Researcher: Which surface of the target does this nanobody cover?

Modeller: The target is an S-adenosyl-L-methionine-dependent methyltransferase from Pentapetalae, possibly one domain of it. The binder covers a row of strands and their flanking helices, where hydrophobic side chains mix with polar and charged ones. All structures here are computed, and each gain or loss in binding is a structure prediction model's assessment of the interface, with nothing measured.

Researcher: Here are the sequences, numbered sequentially along each chain, without an antibody scheme.

Target: MSCWSAENATKAYLNTLKMGQKAKEPAVAEFISALAAGNTAQLMVVACAGAADSTTLALVTAAHQTGGHVVCIVPSHEELSASKKVLGVNASQVQFMVGAAQEEQVLLSQADFVLIDCNLVSHGEIVKAIQSGGGGMQNGTVVVGYNALNCRGSWWSSGSKTQLLPPRKRAFGDKIWSKCY

Starting binder: QVQLVESGGGSVQAGGSLRLSCAASGTTLSTYSVGWFRQAPGKEREGVAALEDDGDFPYYADSVKGRFTVSLDNAKNTVYLQMNSLKPEDTALYYCAAAKVIIFTPPYESLVKYWGQGTQVTVSA

Predicted complex (target, then binder):
């Protein structure tokens, strides 16, 4: 199984931001949507640190293009309720789970696209669970971390052959990373 | 151990109604997404109706939307499928399912944690 180069797409996006262009910066959410749709994602999982936000809406948009499914994992029933309020009518396009994404190994093993809020303490454990599961059904799993300043930890040093060091460029800070597994 | 036991299947003429029941033991259904799958002869098993664990968002396959209604009775720990305006193409073995998340299409039925034994629904023209 192979991924198209999500890593190259992410690097190009980040380098464009670094070049200081005057045009309005596209939101991370719009880029996430394009990346998921471009990967033809069929099962997309987002691990939220709190309530769902615009990154979940980005995956809903991608699902409209691919015919895929969005599963949103939130930490508690309080965040579930808040997420449904935030998403409004779009909440019906999302399946919700309450809990810890790293414990959902069957779900993660079938996912094509996994979006991780790096504000989650367990973000590294989620990546390890994906690596252990061997990726998605037909094409490896694209893993995207946002709020990326918090992703620089244990999973980068795990010893995986596919481990990619975060692309650290100082122009605008780190917003996002991606990797194919 | 967890058991899901379906009942209410049978034979009916087109346009008729049936109500399926699935009683659970060994777990509390309100902590799961619960729903119904069906398998017609020669076809893959597909999801038809489900509820999230809070009950706010029932989900239906397009082929049954408006005709089928899924509901959960927490006091009886039982999920129901009310099937109205039945058609011959609804003929299938119907299974109760419980999972953390239910996705109707193959291959994602593998996410289901507990299955019932199935109850036959036959709709004659």
């Amino acid at each position: 199984m192979s991924c198209w180069s999500a890593e190259n797409a992410t690097k190009a996006y980040l380098n464009t931001l670094k070049m200081g262009q005057k045009a309005k910066e596209p939101a991370v959410a719009e880029f996430i949507s394009a990346l998921a749709a471009g990967n033809t994602a069929q099962l997309m999982v987002v691990a939220c640190a709190g309530a769902a936000d615009s990154t979940t809406l980005a995956l809903v948009t991608a699902a409209h293009q691919t015919g895929g499914h969005v599963v949103c994992i939130v930490p508690s029933h309080e965040e579930l309720s808040a997420s449904k309020k935030v998403l409004g009518v779009n909440a019906s396009q999302v399946q919700f789970m309450v809990g810890a994404a790293q414990e959902e190994q069957v779900l993660l093993s079938q996912a094509d696209f996994v979006l991780i809020d790096c504000n989650l303490v367990s973000h590294g454990e989620i990546v390890k669970a994906i690596q252990s599961g061997g990726g998605g059904m037909q094409n490896g799993t694209v893993v995207v971390g946002y709020n990326a300043l918090n992703c620089r930890g244990s999973w980068w040093s795990s010893g995986s052959k596919t481990q990619l060091l975060p692309p650290r460029k100082r122009a605008f800070g780190d917003k996002i990373w991606s990797k194919c597994y | 151990q967890v058991q899901l036991v379906e009942s209410g299947g049978g034979s009916v003429q087109a346009g008729g109604s049936l109500r399926l029941s699935c009683a659970a033991s060994g777990t509390t259904l309100s902590t799961y997404s619960v729903g119904w799958f069906r398998q017609a002869p020669g076809k893959e098993r597909e999801g038809v109706a489900a509820l999230e664990d809070d009950g706010d968002f029932p989900y239906y396959a397009d082929s049954v939307k408006g005709r089928f209604t899924v509901s959960l009775d927490n006091a009886k720990n039982t999920v129901y499928l009310q099937m109205n305006s039945l058609k011959p193409e609804d003929t299938a073995l119907y299974y109760c399912a419980a999972a953390k998340v239910i996705i109707f299409t193959p291959p994602y039925e593998s996410l289901v944690k507990y299955w019932g034994q199935g109850t036959q629904v036959t709709v004659s023209a």

What happens with I to V at position 102, T to S at 105 and Y to R at 108, all in CDR3?

Modeller: A large predicted loss, with no reliable placement of the binder. In the parent, Y108 rests against target L43, H69 and Q110, T105 hydrogen-bonds to target H69, and I102 grazes target Q95. Arginine may replace the ring poorly, but the three changes cannot be separated.

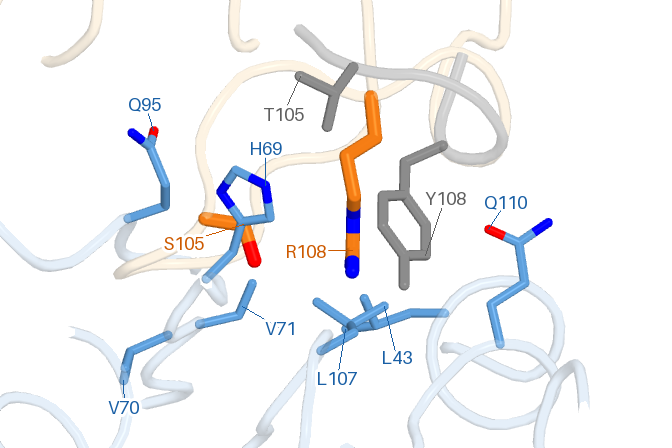
Binder changes Y108R and T105S overlaid on the parent's pose near target L43, H69 and Q110, with old side chains gray, new ones orange and target residues blue. Throughout, dashed lines are the polar contacts of just the one model drawn; the text counts only contacts that most of the models share.

Researcher: And K to Y at position 100, T to L at 105 and Y to Q at 108?

Modeller: Again the predicted loss is large and the pose uncertain. Binder K100 lies along target M97 and forms a salt bridge with target E104, which tyrosine cannot do. The hydroxyl at 105 and ring at 108 also disappear, so blame could fall anywhere.

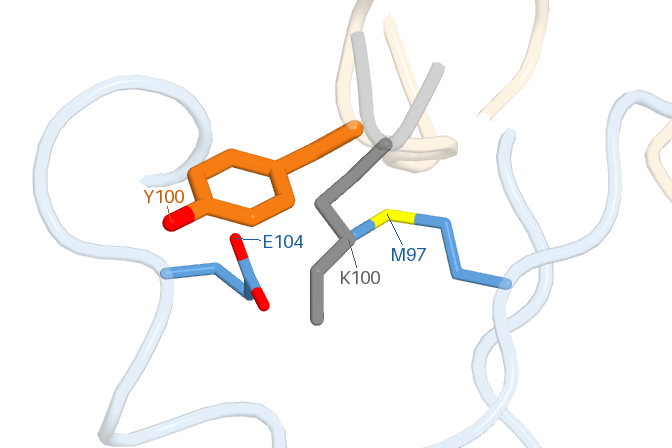
Binder change K100Y overlaid on the parent's pose beside target M97 and E104.

Researcher: What about D to Q at position 54, in CDR2?

Modeller: Predicted binding is essentially unchanged, so the parent stays. Aspartate only brushes target L80, while the longer glutamine leans on target L80 and F96 and makes a backbone hydrogen bond with K84. That lysine swaps its salt bridge from binder E52 to D56, and other contacts come and go, apparently balancing out.

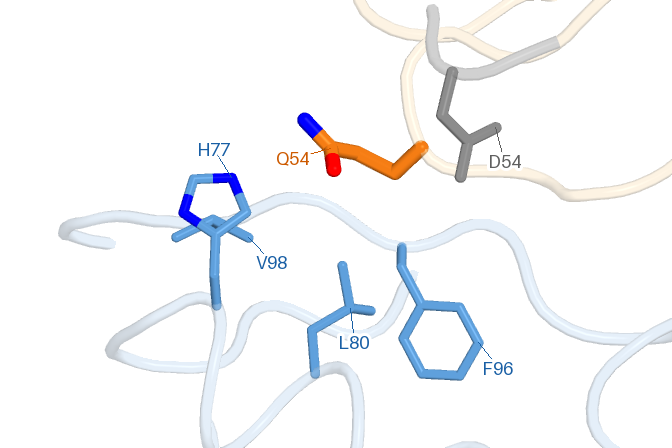
Binder change D54Q near target L80 and F96, with the old binder laid onto the new pose.

Researcher: L to N at position 111, in CDR3?

Modeller: That alone brings a large predicted loss. The leucine sits against V106 and L107 on a target helix, and with asparagine the model finds no dependable pose. This greasy patch probably needs a nonpolar partner.

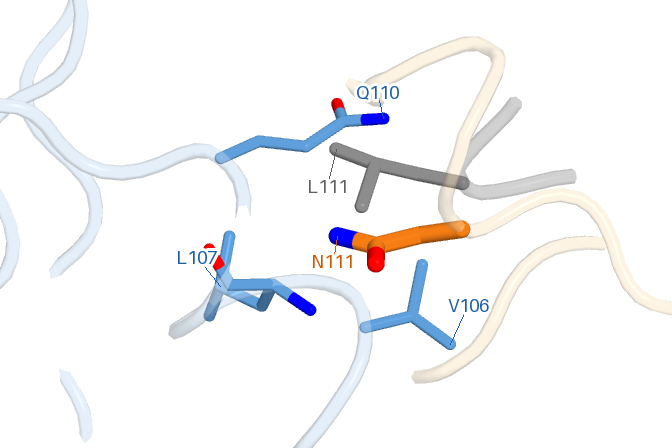
Binder change L111N overlaid on the parent's pose by target V106, L107 and Q110.

Researcher: How about D to F at position 53, D to T at 54 and L to E at 111?

Modeller: The result is a large predicted loss, without a trustworthy pose. Both aspartates only skim target L80, with D53 also near target H77. Putting a charge in place of binder L111 is a plausible cause, and could mask any effect of the CDR2 changes.

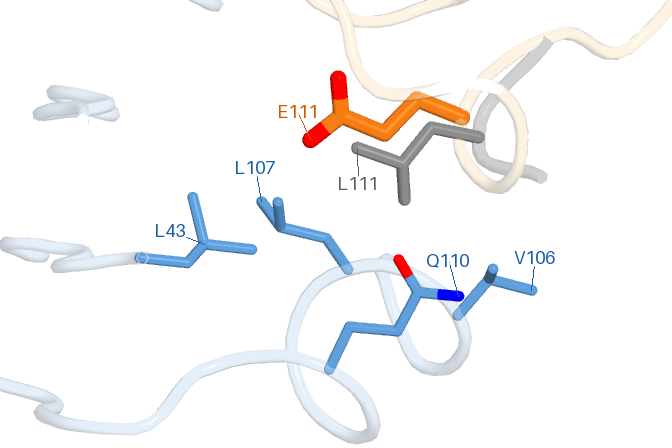
Binder change L111E overlaid on the parent's pose near target V106 and L107.

Researcher: D to W at position 53?

Modeller: A large predicted gain, and this variant becomes the parent. Where aspartate hardly reached target H77 and L80, tryptophan nestles against H77, L80, F96 and V98 and hydrogen-bonds to the F96 backbone. Its broad ring and NH seem suited to a mostly hydrophobic pocket beside a strand edge. Binder D54 and I102 gain backbone hydrogen bonds with target K84 and Q95 respectively. Meanwhile binder E52 loses its bonds to target K84 and F96, and binder F57 leaves K84.

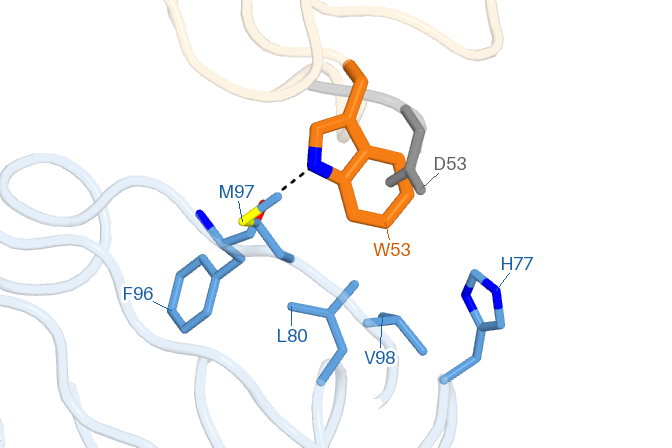
Binder change D53W among target H77, L80, F96 and V98.

Researcher: G to E at position 55?

Modeller: This gives a predicted loss. Glycine has no lasting contact, and glutamate adds a salt bridge to target K84, so the contacts don't explain it. Perhaps the loop needs glycine's backbone freedom.

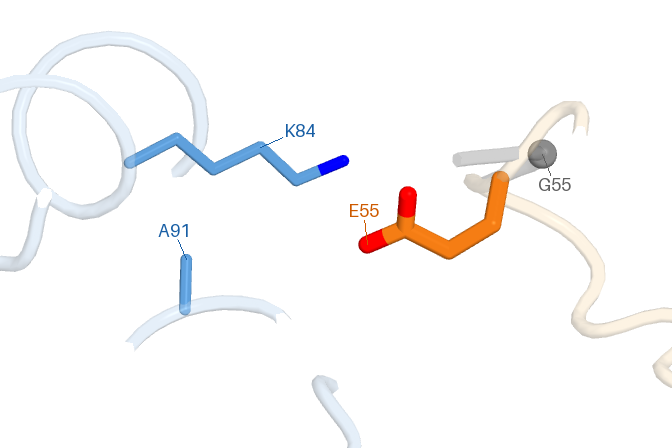
Binder change G55E near target K84 and A91.

Researcher: F to T at position 57, Y to F at 108 and S to A at 110?

Modeller: Together they produce a predicted loss. Neither residue at 57 holds the target, and F108 gives up the tyrosine's contacts with target L43 and Q110. Binder A110 and P107 settle against target Q110, and binder T105 bonds to target H69, but this apparently doesn't compensate.

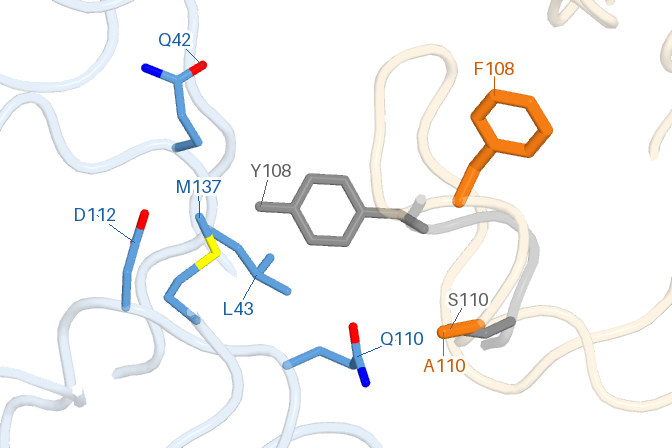
Binder changes Y108F and S110A near target L43 and Q110.

Researcher: F to V at position 57, Y to M at 59 and I to L at 103?

Modeller: The predicted loss is large. Methionine cannot keep binder Y59's hydrogen bond to target Q95, which may be the cost. Position 57 stays out of contact, and L103 reaches target L43 as well as H69, so added contact alone is no guarantee.

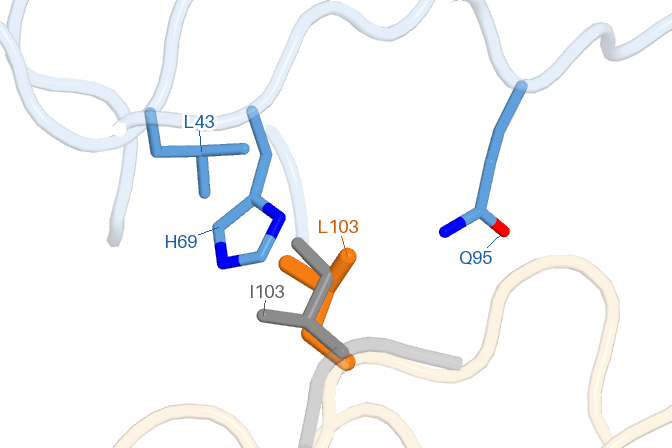
Binder change I103L beside target L43, H69 and Q95.

Researcher: E to T at position 52, F to R at 57 and S to A at 110?

Modeller: These yield a predicted gain, and all three carry into the new parent. Binder R57 reaches target S92, where phenylalanine had no stable contact. T52 gives up glutamate's contact with target Q95, and A110, like serine, only brushes target V106 and Q110. Arginine may suit this polar rim, but no single change can claim the credit.

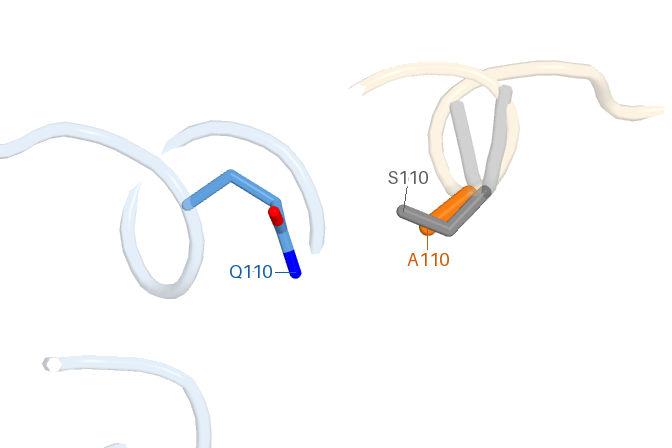
Binder change S110A beside target Q110.

Researcher: R to E at position 57, Y to F at 59 and Y to I at 108?

Modeller: The variant shows a predicted loss. E57 still meets target S92, but F59 touches target Q95 without a hydrogen bond. I108 keeps target Q110 and loses L43, which binder I103 picks up. Either missing tyrosine, or the reversed charge, could matter.

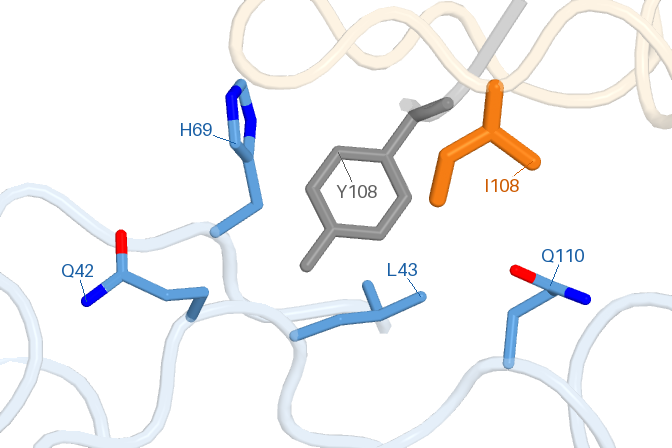
Binder change Y108I near target L43, H69 and Q110.

Researcher: T to I at position 105?

Modeller: A predicted loss. Threonine just grazes target H69, whereas I105 makes a backbone hydrogen bond with it, and binder A110 closes on target Q110. Those contacts leave the loss unexplained.

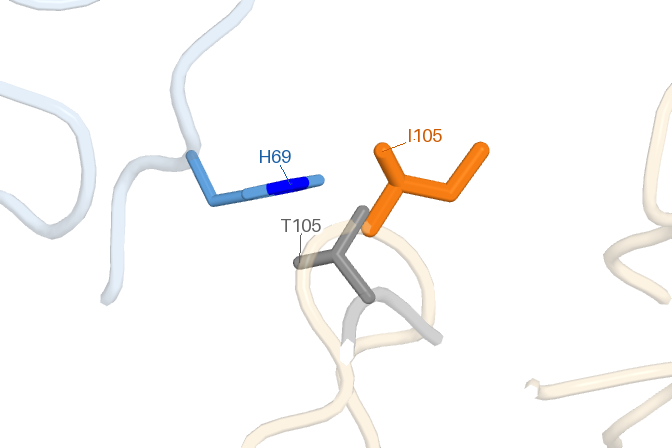
Binder change T105I next to target H69.

Researcher: D to F at position 54, Y to R at 108 and L to R at 111?

Modeller: Here comes a large predicted loss, with the binder's position unresolved. The changes remove D54's salt bridge to target K84 and set two positive charges where the parent covers target L43, V106 and L107. Each could hurt.

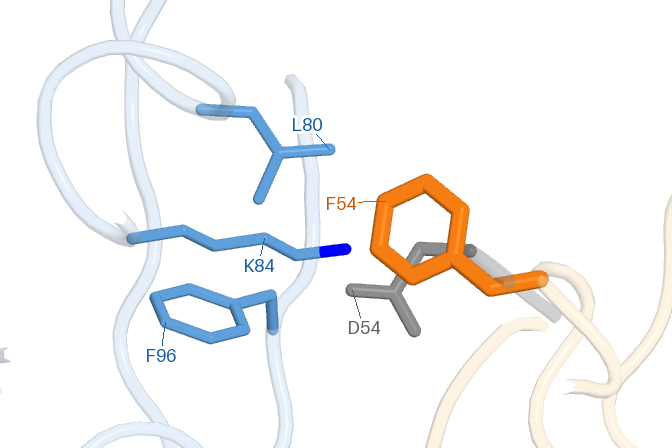
Binder change D54F overlaid on the parent's pose near target L80, K84 and F96.

Researcher: W to A at position 53, I to T at 103 and T to H at 105?

Modeller: They lead to a large predicted loss. Alanine vacates the tryptophan's pocket and the pose shifts. T103 still meets target H69, and H105 bonds to the backbone of target G67, but binder D54 loses its salt bridge and Y108 its contacts. The emptied pocket is the likeliest cause.

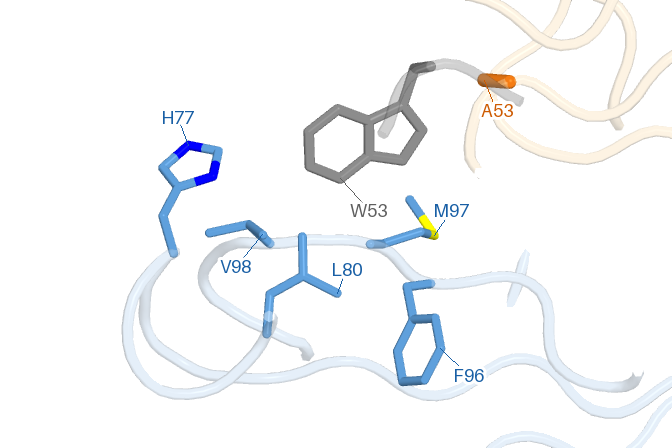
Binder change W53A by target H77, L80, F96 and V98.

Researcher: W to L at position 53, I to S at 103 and P to N at 107?

Modeller: This too is a large predicted loss. Leucine keeps no stable hold on the pocket, suggesting that hydrophobicity alone is insufficient. However, S103 also retreats from target H69, and binder V101 loses target Q95, while N107 reaches target M137.

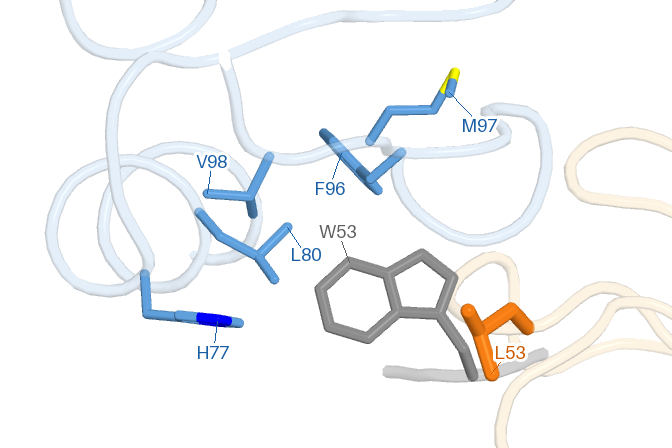
Binder change W53L by target H77, L80, F96 and V98.

Researcher: I to L at position 102, T to S at 105 and Y to F at 108?

Modeller: The outcome is a predicted loss. L102 keeps the backbone hydrogen bond to target Q95, S105 bonds to target H69, and F108 adds target Q42, H69 and M137 to the tyrosine's L43 and Q110. The richer contacts don't account for the result.

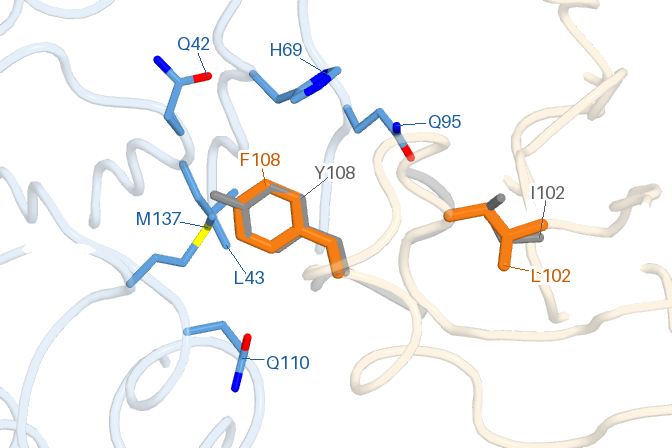
Binder changes Y108F and I102L near target L43, H69, Q95 and Q110.

Researcher: Which design comes out best overall?

Modeller: The one carrying E52T, D53W, F57R and S110A, with a large predicted gain over the start and a confidently modelled interface.

Final binder: QVQLVESGGGSVQAGGSLRLSCAASGTTLSTYSVGWFRQAPGKEREGVAALTWDGDRPYYADSVKGRFTVSLDNAKNTVYLQMNSLKPEDTALYYCAAAKVIIFTPPYEALVKYWGQGTQVTVSA

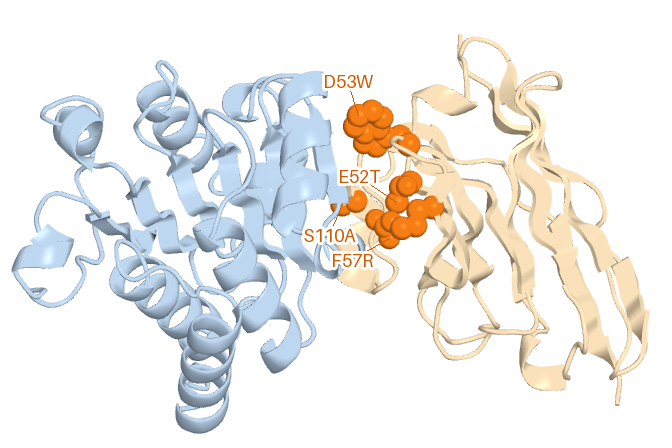
The final complex, with the target pale blue, the binder pale orange and side chains that differ from the start as orange spheres.

Researcher: So what does this target want from a binder?

Modeller: The predictions favor two hydrophobic anchors: tryptophan at binder position 53 for the pocket of target H77, L80, F96 and V98, and leucine at 111 for target V106 and L107. Single changes support both.

Around them, with less direct evidence, the predictions favor keeping binder V101 and I103 across the strands, and Y108 against target L43 and Q110. Every variant replacing that tyrosine loses, though always alongside other changes. The polar pairings are binder D54 with target K84, binder K100 with target E104, and binder Y59 and the I102 backbone with target Q95, while binder R57 meets target S92.

The predictions disfavor polar or charged residues at binder position 111, small or aliphatic replacements for the tryptophan, glutamate at 55 and isoleucine at 105. Those last two show that an extra salt bridge or hydrogen bond need not bring a predicted gain.